The starting design is a nanobody modelled against a thioredoxin family protein from Comamonadaceae, where it lies across a strand, a helix and the loop that follows. All structures and binding effects described here are computed, and none is measured.

Target sequence: MDEGTREIGPRLWVIALCAGWCGVCRDWRPAFLATARAHPEWRFAWVDVEDEDEAMGGVDITTFPSVLIARGREALFFGAIGPSQAALERLASALENQPALLPGDAQALLERLLPEVLPRTST

Starting nanobody: DVQLQESGGGLVQAGGSLRLSCAASGSISDFYIMGWWRQAPGKEREFVARIQNGDTTYLADSVKGRFTISIDSAENTLALQMNRLKPEDTAVYYCFAVSSNQYWGQGTQVTVSS

Predicted complex (target, then binder):
């Protein structure tokens, strides 16, 4: 891994998928933001799934918090995560070097979020 | 620290079946993702299948309908059921898992003869 060569490849997106009514999500947000500060090489967004209902496109989040992790425009992971900075960092790091996958719902969700939602919700 | 150990590889004729297992030294329920990758001689490592939270599975197009990935809670193992095997399935198969760290097994050889 070449730590100093960010310009060569697309940056990782780490996207929280949470709801305002979720207490675990509210408690987790400081750890999410601390992770963002610790990793300026990655891009972070905090998405409220009810505010962004149209972009969610019928995708159902049954367990909070959940994350969508992508490299550029390629979805790598979509699912629940334990609400800690360490868990988030290790999952994102493990996925950063994985070959891209073509998952159906996760890839489609990423494509709907990228143009407007992610720029507006970036932290 | 978690260790992953693959088993179940071997030689099988085309059209046959094999079941690979991946045993973990810690609780398999602690992983966010587990999966299988394979590497044939002279080729890049390629994705085969993965399972993640909420029992969501993804399979490579080349194995859909033939392979099934599952977790065996009683045995604390990840399994890959491989049916209707083809010579192009010949490869070393690696178990992969992510929790507090990422882990790879050492691989198990699968050879499919025509």
């Amino acid at each position: 891994m070449d730590e100093g060569t960010r310009e060569i490849g697309p940056r990782l997106w780490v996207i929280a998928l949470c709801a305002g009514w979720c207490g675990v999500c509210r408690d987790w947000r400081p750890a999410f933001l601390a992770t963002a500060r610790a990793h300026p090489e990655w891009r972070f967004a905090w998405v409220d799934v009810e505010d962004e209902d149209e972009a969610m496109g019928g995708v159902d989040i049954t367990t909070f918090p959940s994350v969508l992790i992508a490299r550029g425009r390629e979805a790598l992971f979509f699912g629940a995560i334990g609400p800690s900075q360490a868990a988030l960092e290790r999952l994102a790091s493990a996925l950063e070097n994985q070959p891209a996958l073509l998952p159906g719902d996760a890839q489609a969700l990423l494509e709907r979020l990228l143009p407007e939602v992610l720029p507006r919700t970036s932290t | 620290d978690v260790q992953l150990q693959e088993s179940g590889g071997g030689l099988v004729q085309a059209g046959g079946s094999l079941r690979l297992s991946c045993a973990a030294s810690g609780s398999i329920s602690d992983f966010y993702i587990m999966g299988w990758w394979r590497q044939a001689p002279g080729k890049e490592r390629e994705f085969v299948a993965r399972i993640q939270n909420g029992d969501t599975t993804y399979l490579a197009d080349s194995v859909k309908g033939r392979f099934t990935i599952s977790i065996d809670s009683a045995e604390n193992t990840l399994a890959l059921q491989m049916n209707r095997l083809k010579p192009e399935d010949t490869a070393v198969y690696y178990c992969f898992a992510v929790s507090s760290n990422q882990y790879w097994g050492q691989g198990t050889q699968v050879t499919v003869s025509s």

Numbering runs sequentially along each chain, without an antibody scheme. In the binder's CDR1, Y32 rests against target F77, I81 and A87, and I33 against target F77 and L95. In CDR2, R50 and Q52 hydrogen-bond to the target strand's backbone at L76 and F78, while Y58 meets target P103. In CDR3, V98 and S100 face the helix. Framework residues W37 and F47 touch the target loop at P99 and L101. Each variant is made from the best design so far, called the template.

As far as binding the target goes, Y32R is predicted to be detrimental. The tyrosine lies on a nonpolar patch formed by target F77, I81 and A87, probably a poor home for a charge. The variant has no reliable pose to confirm this, and the template keeps tyrosine.

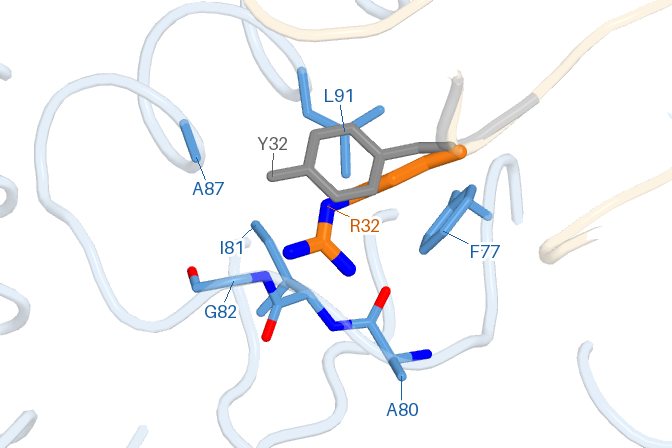
Y32R laid onto the earlier design's pose, with the old side chain gray, the new one orange and target residues, including F77, I81 and A87, blue. These views use one predicted model apiece and draw its polar contacts as dashes; a bond that most other predictions lack is treated as absent in the text.

Swap in R50V and the nanobody ends up a weaker predicted binder, so the edit is dropped. Arginine hydrogen-bonds to the backbone of target L76 and leans on target L101. The variant cannot be placed with confidence, but valine's short, nonpolar side chain could not supply that bond.

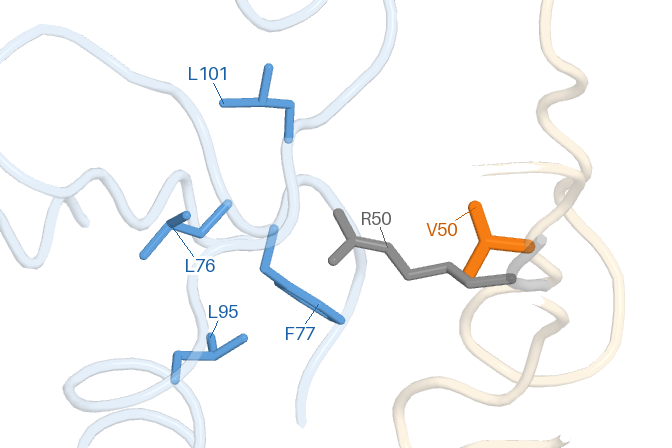
R50V beside target L76, F77, L95 and L101.

The S100L variant is modelled as neither stronger nor weaker than the template. Binder S100 bonds to target R90 through its own backbone, which may make the side chain unimportant. Where leucine would sit is uncertain, and serine stays.

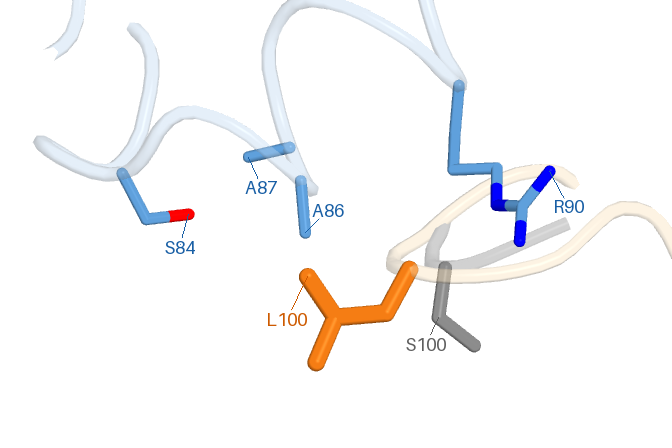
S100L near target S84, A86, A87 and R90.

Introducing V98A is expected to lower binding. Valine fits against L91 and A94 on the target helix, and trimming it to a methyl group plausibly gives up hydrophobic packing, though no dependable pose shows this. Valine is retained.

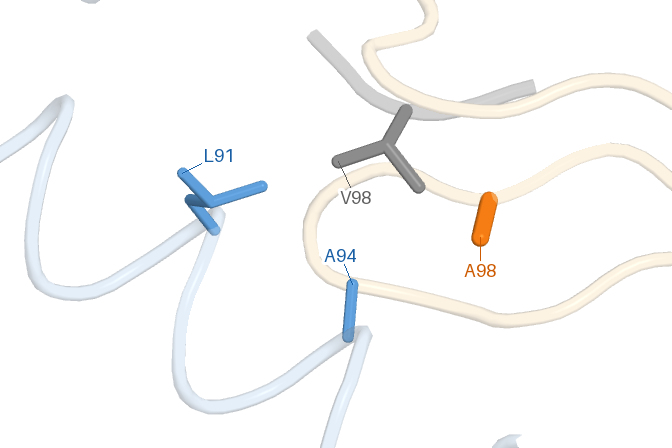
V98A facing target L91 and A94.

For predicted binding, Q102N is neutral. This CDR3 glutamine only grazes target A94 and Q98, and the shorter asparagine likewise grazes target R90 and A94. Little seems at stake for either amide, and the template is unchanged.

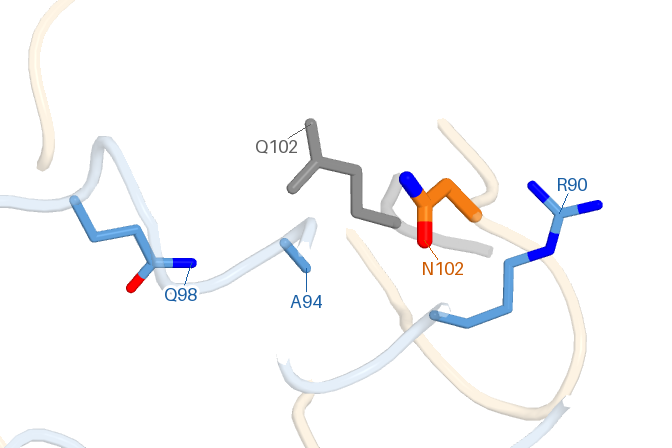
Q102N with target R90, A94 and Q98.

Put in I33W and S100Q together and the computed binding weakens, so neither is kept. Tryptophan may be too bulky for isoleucine's place against target F77 and L95, while glutamine could in principle preserve the backbone bond to target R90. With paired edits and no trustworthy pose, the blame cannot be assigned.

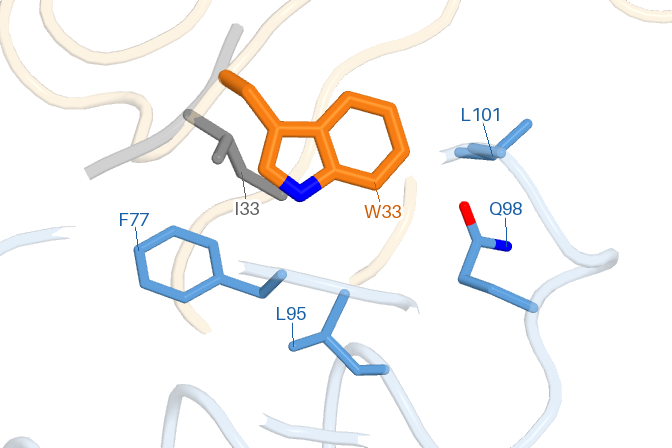
I33W among target F77, L95, Q98 and L101.

Built from the template, the Y32N variant is the stronger predicted binder. Asparagine gives up target I81 and A87, keeps F77, reaches L91 and hydrogen-bonds to the backbone of A80. Binder S100 also gains contact with target A86. A compact amide seems to suit the exposed strand backbone, and N32 enters the template.

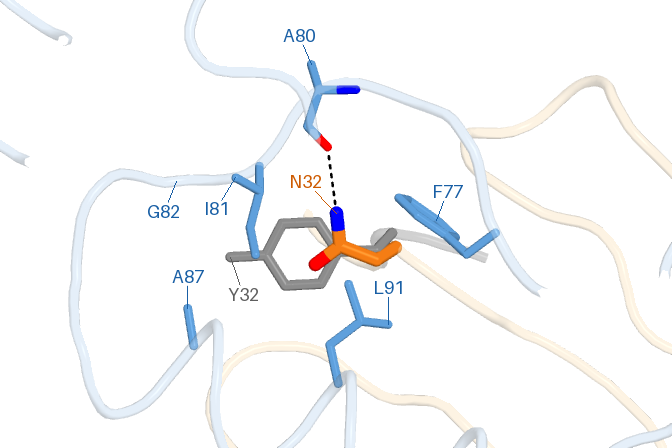
Y32N with target F77, A80, I81, A87 and L91.

Introducing Q52P is predicted to lower binding sharply. In the template, glutamine lies against target F77. Proline restricts the backbone and lacks an amide hydrogen, so it may distort CDR2 as well as disturb that contact. The variant's pose is unresolved, and glutamine stays.

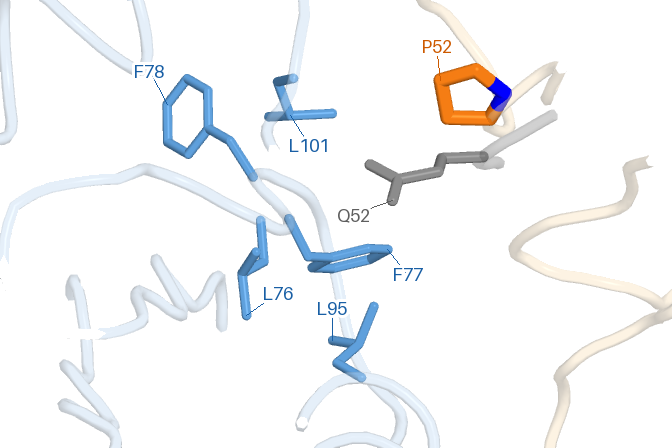
Q52P beside target L76, F77 and F78.

In terms of modelled binding, I33L is beneficial and is carried forward. Both isomers touch target L91 and L95, while binder Y58 picks up target P99. The unchanged local contacts do not explain the gain, although branching farther from the backbone may let leucine fit more comfortably.

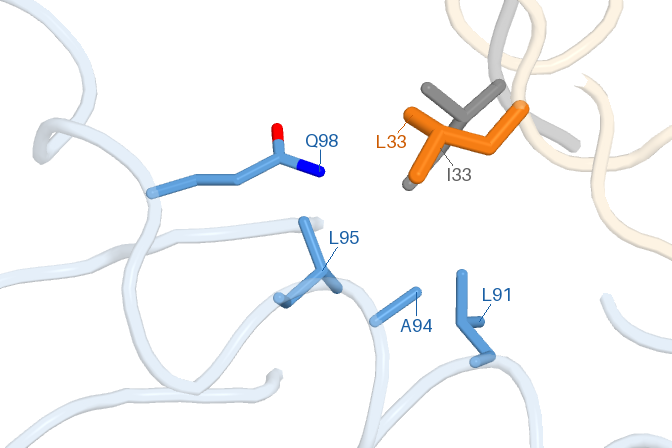
I33L against target L91, A94, L95 and Q98.

Swap tyrosine back in with N32Y and predicted binding falls. The ring touches target F77, I81, A87 and L91, with a hydrogen bond to the backbone of G82, whereas asparagine here has just target L91 and the A80 backbone bond. More contact need not mean a better fit. The A80 bond or the smaller size may matter more, and N32 remains.

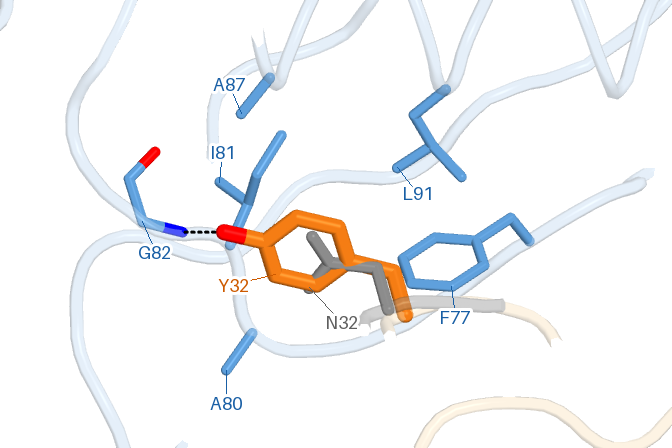
N32Y with target F77, A80, I81, G82, A87 and L91.

The L33Y variant is computed to be far weaker than the template and is set aside. Leucine nestles against target L91 and L95, where a larger ring with a polar hydroxyl is probably hard to bury. No convincing pose emerges for the tyrosine.

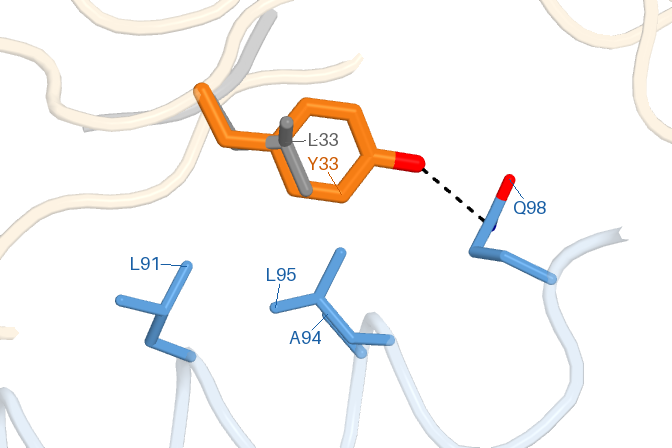
L33Y facing target L91, A94, L95 and Q98.

Introducing Y58L is expected to raise binding greatly. Tyrosine contacts target P99 and L102 and hydrogen-bonds to the backbone of A100, yet leucine keeps only P99. Those losses do not account for the gain; perhaps a smaller side chain lets the target loop settle more easily. L58 joins the template.

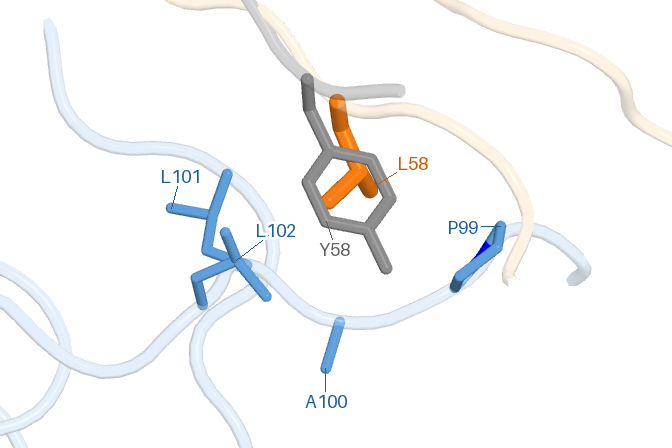
Y58L along target P99, A100, L101 and L102.

As far as predicted binding goes, L58V with S100T is beneficial. Valine keeps target P99 and adds L101, while threonine sits against target A86 and A87, which serine only brushes. Either branched side chain could be improving the packing, so neither gets sole credit. Both are carried forward.

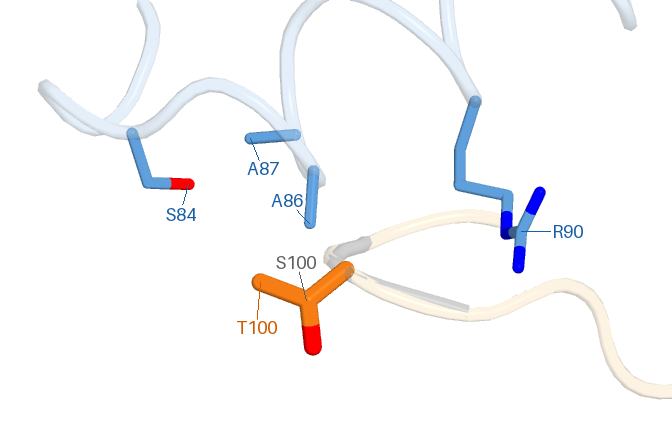
S100T near target S84, A86, A87 and R90.

Swap in T56V and the nanobody is modelled to bind much like the template. Either residue at this CDR2 position only skims target L101, so exchanging a hydroxyl for a methyl apparently matters little. Threonine stays.

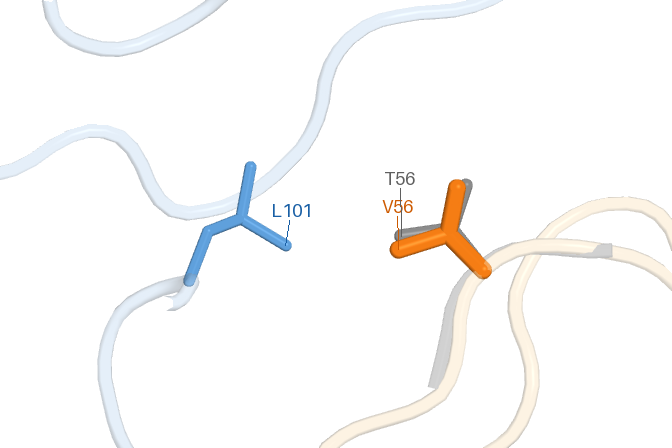
T56V beside target L101.

The variant combining N32R and L33F is a far weaker predicted binder, and both edits are discarded. Arginine replaces the amide that bonds to the backbone of target A80, and phenylalanine may crowd leucine's site against target F77, L91 and L95. The pose is uncertain, and either edit or both could be responsible.

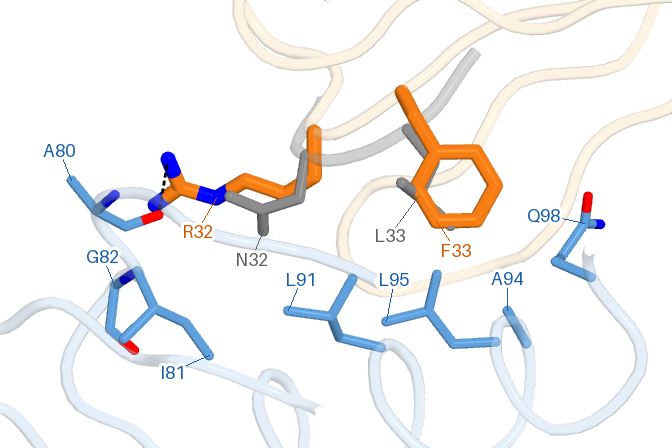
N32R and L33F with target A80, I81, G82, L91 and L95.

Introducing T100M leaves computed binding about the same. Methionine keeps target A86 and A87 and extends to S84, but the added contact may only offset the cost of ordering a flexible chain. The template keeps threonine.

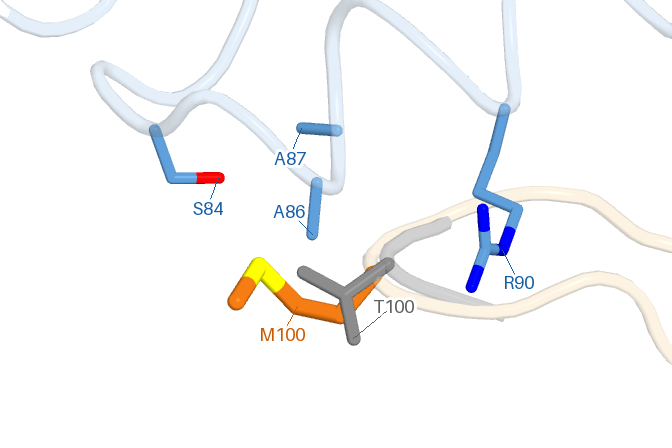
T100M alongside target S84, A86, A87 and R90.

For modelled binding, T100R is neutral and is not adopted. Arginine hydrogen-bonds to target S84 and holds A86, but loses A87. That such different side chains fare alike suggests a tolerant position at the rim of the interface.

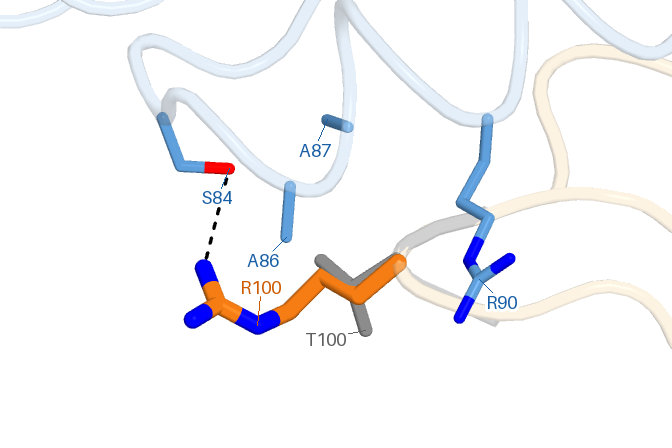
T100R with target S84, A86, A87 and R90.

Put in V58Y and N101D together and the nanobody ends up a much weaker predicted binder. Tyrosine trades target P99 for L102 while keeping L101. In CDR3, aspartate forms a salt bridge with target R90, which asparagine hardly reaches, yet binder N32 loses target F77. The earlier Y58L result makes tyrosine the likelier cause, though this pair cannot establish it. Neither edit is kept.

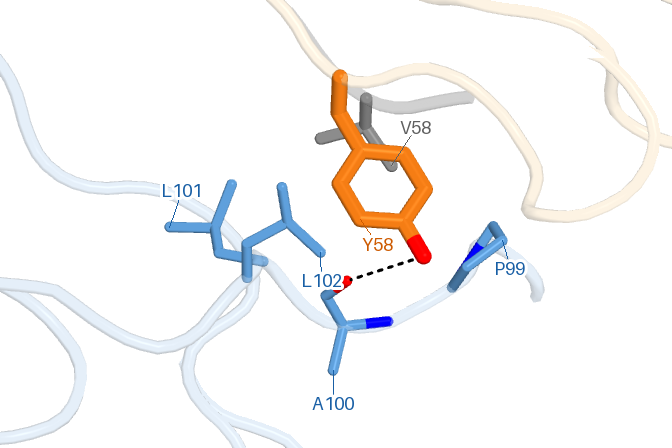
V58Y along target P99, A100, L101 and L102.

The best design overall carries Y32N, I33L, Y58V and S100T. It has a confidently modelled interface and is predicted to bind far better than the start.

Final nanobody: DVQLQESGGGLVQAGGSLRLSCAASGSISDFNLMGWWRQAPGKEREFVARIQNGDTTVLADSVKGRFTISIDSAENTLALQMNRLKPEDTAVYYCFAVSTNQYWGQGTQVTVSS

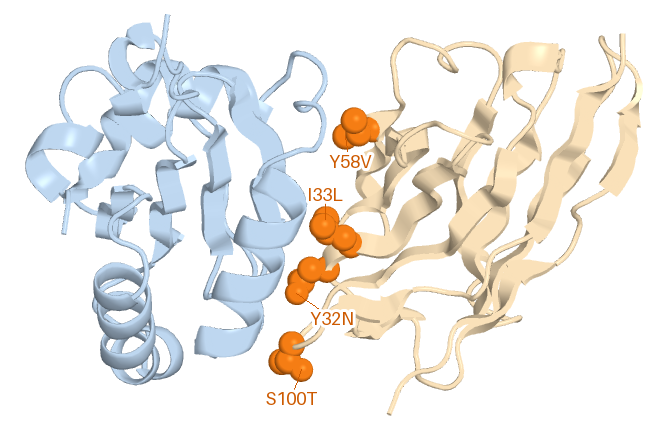
The whole final complex, with the target pale blue, the binder pale orange and the side chains that differ from the start as orange spheres.

Against this target, the predictions favor compact side chains on the nonpolar surface and hydrogen bonds to exposed backbone. They prefer asparagine at binder position 32, bonding to target A80, and leucine at binder position 33, against target F77, L91 and L95. Binder position 58 does best with an aliphatic residue, leucine or valine, beside target P99.

They also favor keeping binder R50, which in the final model bonds to target Q98 and the backbone of L76 and P99, along with binder Q52 on target F77 and binder V98 on the helix. Binder N53, W37 and F47 add contacts but are untested. Binder position 100 accepts varied chemistry, and positions 56 and 102 tolerate conservative edits. What the predictions disfavor in the binder is arginine or tyrosine at 32, tyrosine at 33 or 58 (and possibly other rings at 33), proline at 52, and shortening R50 or V98.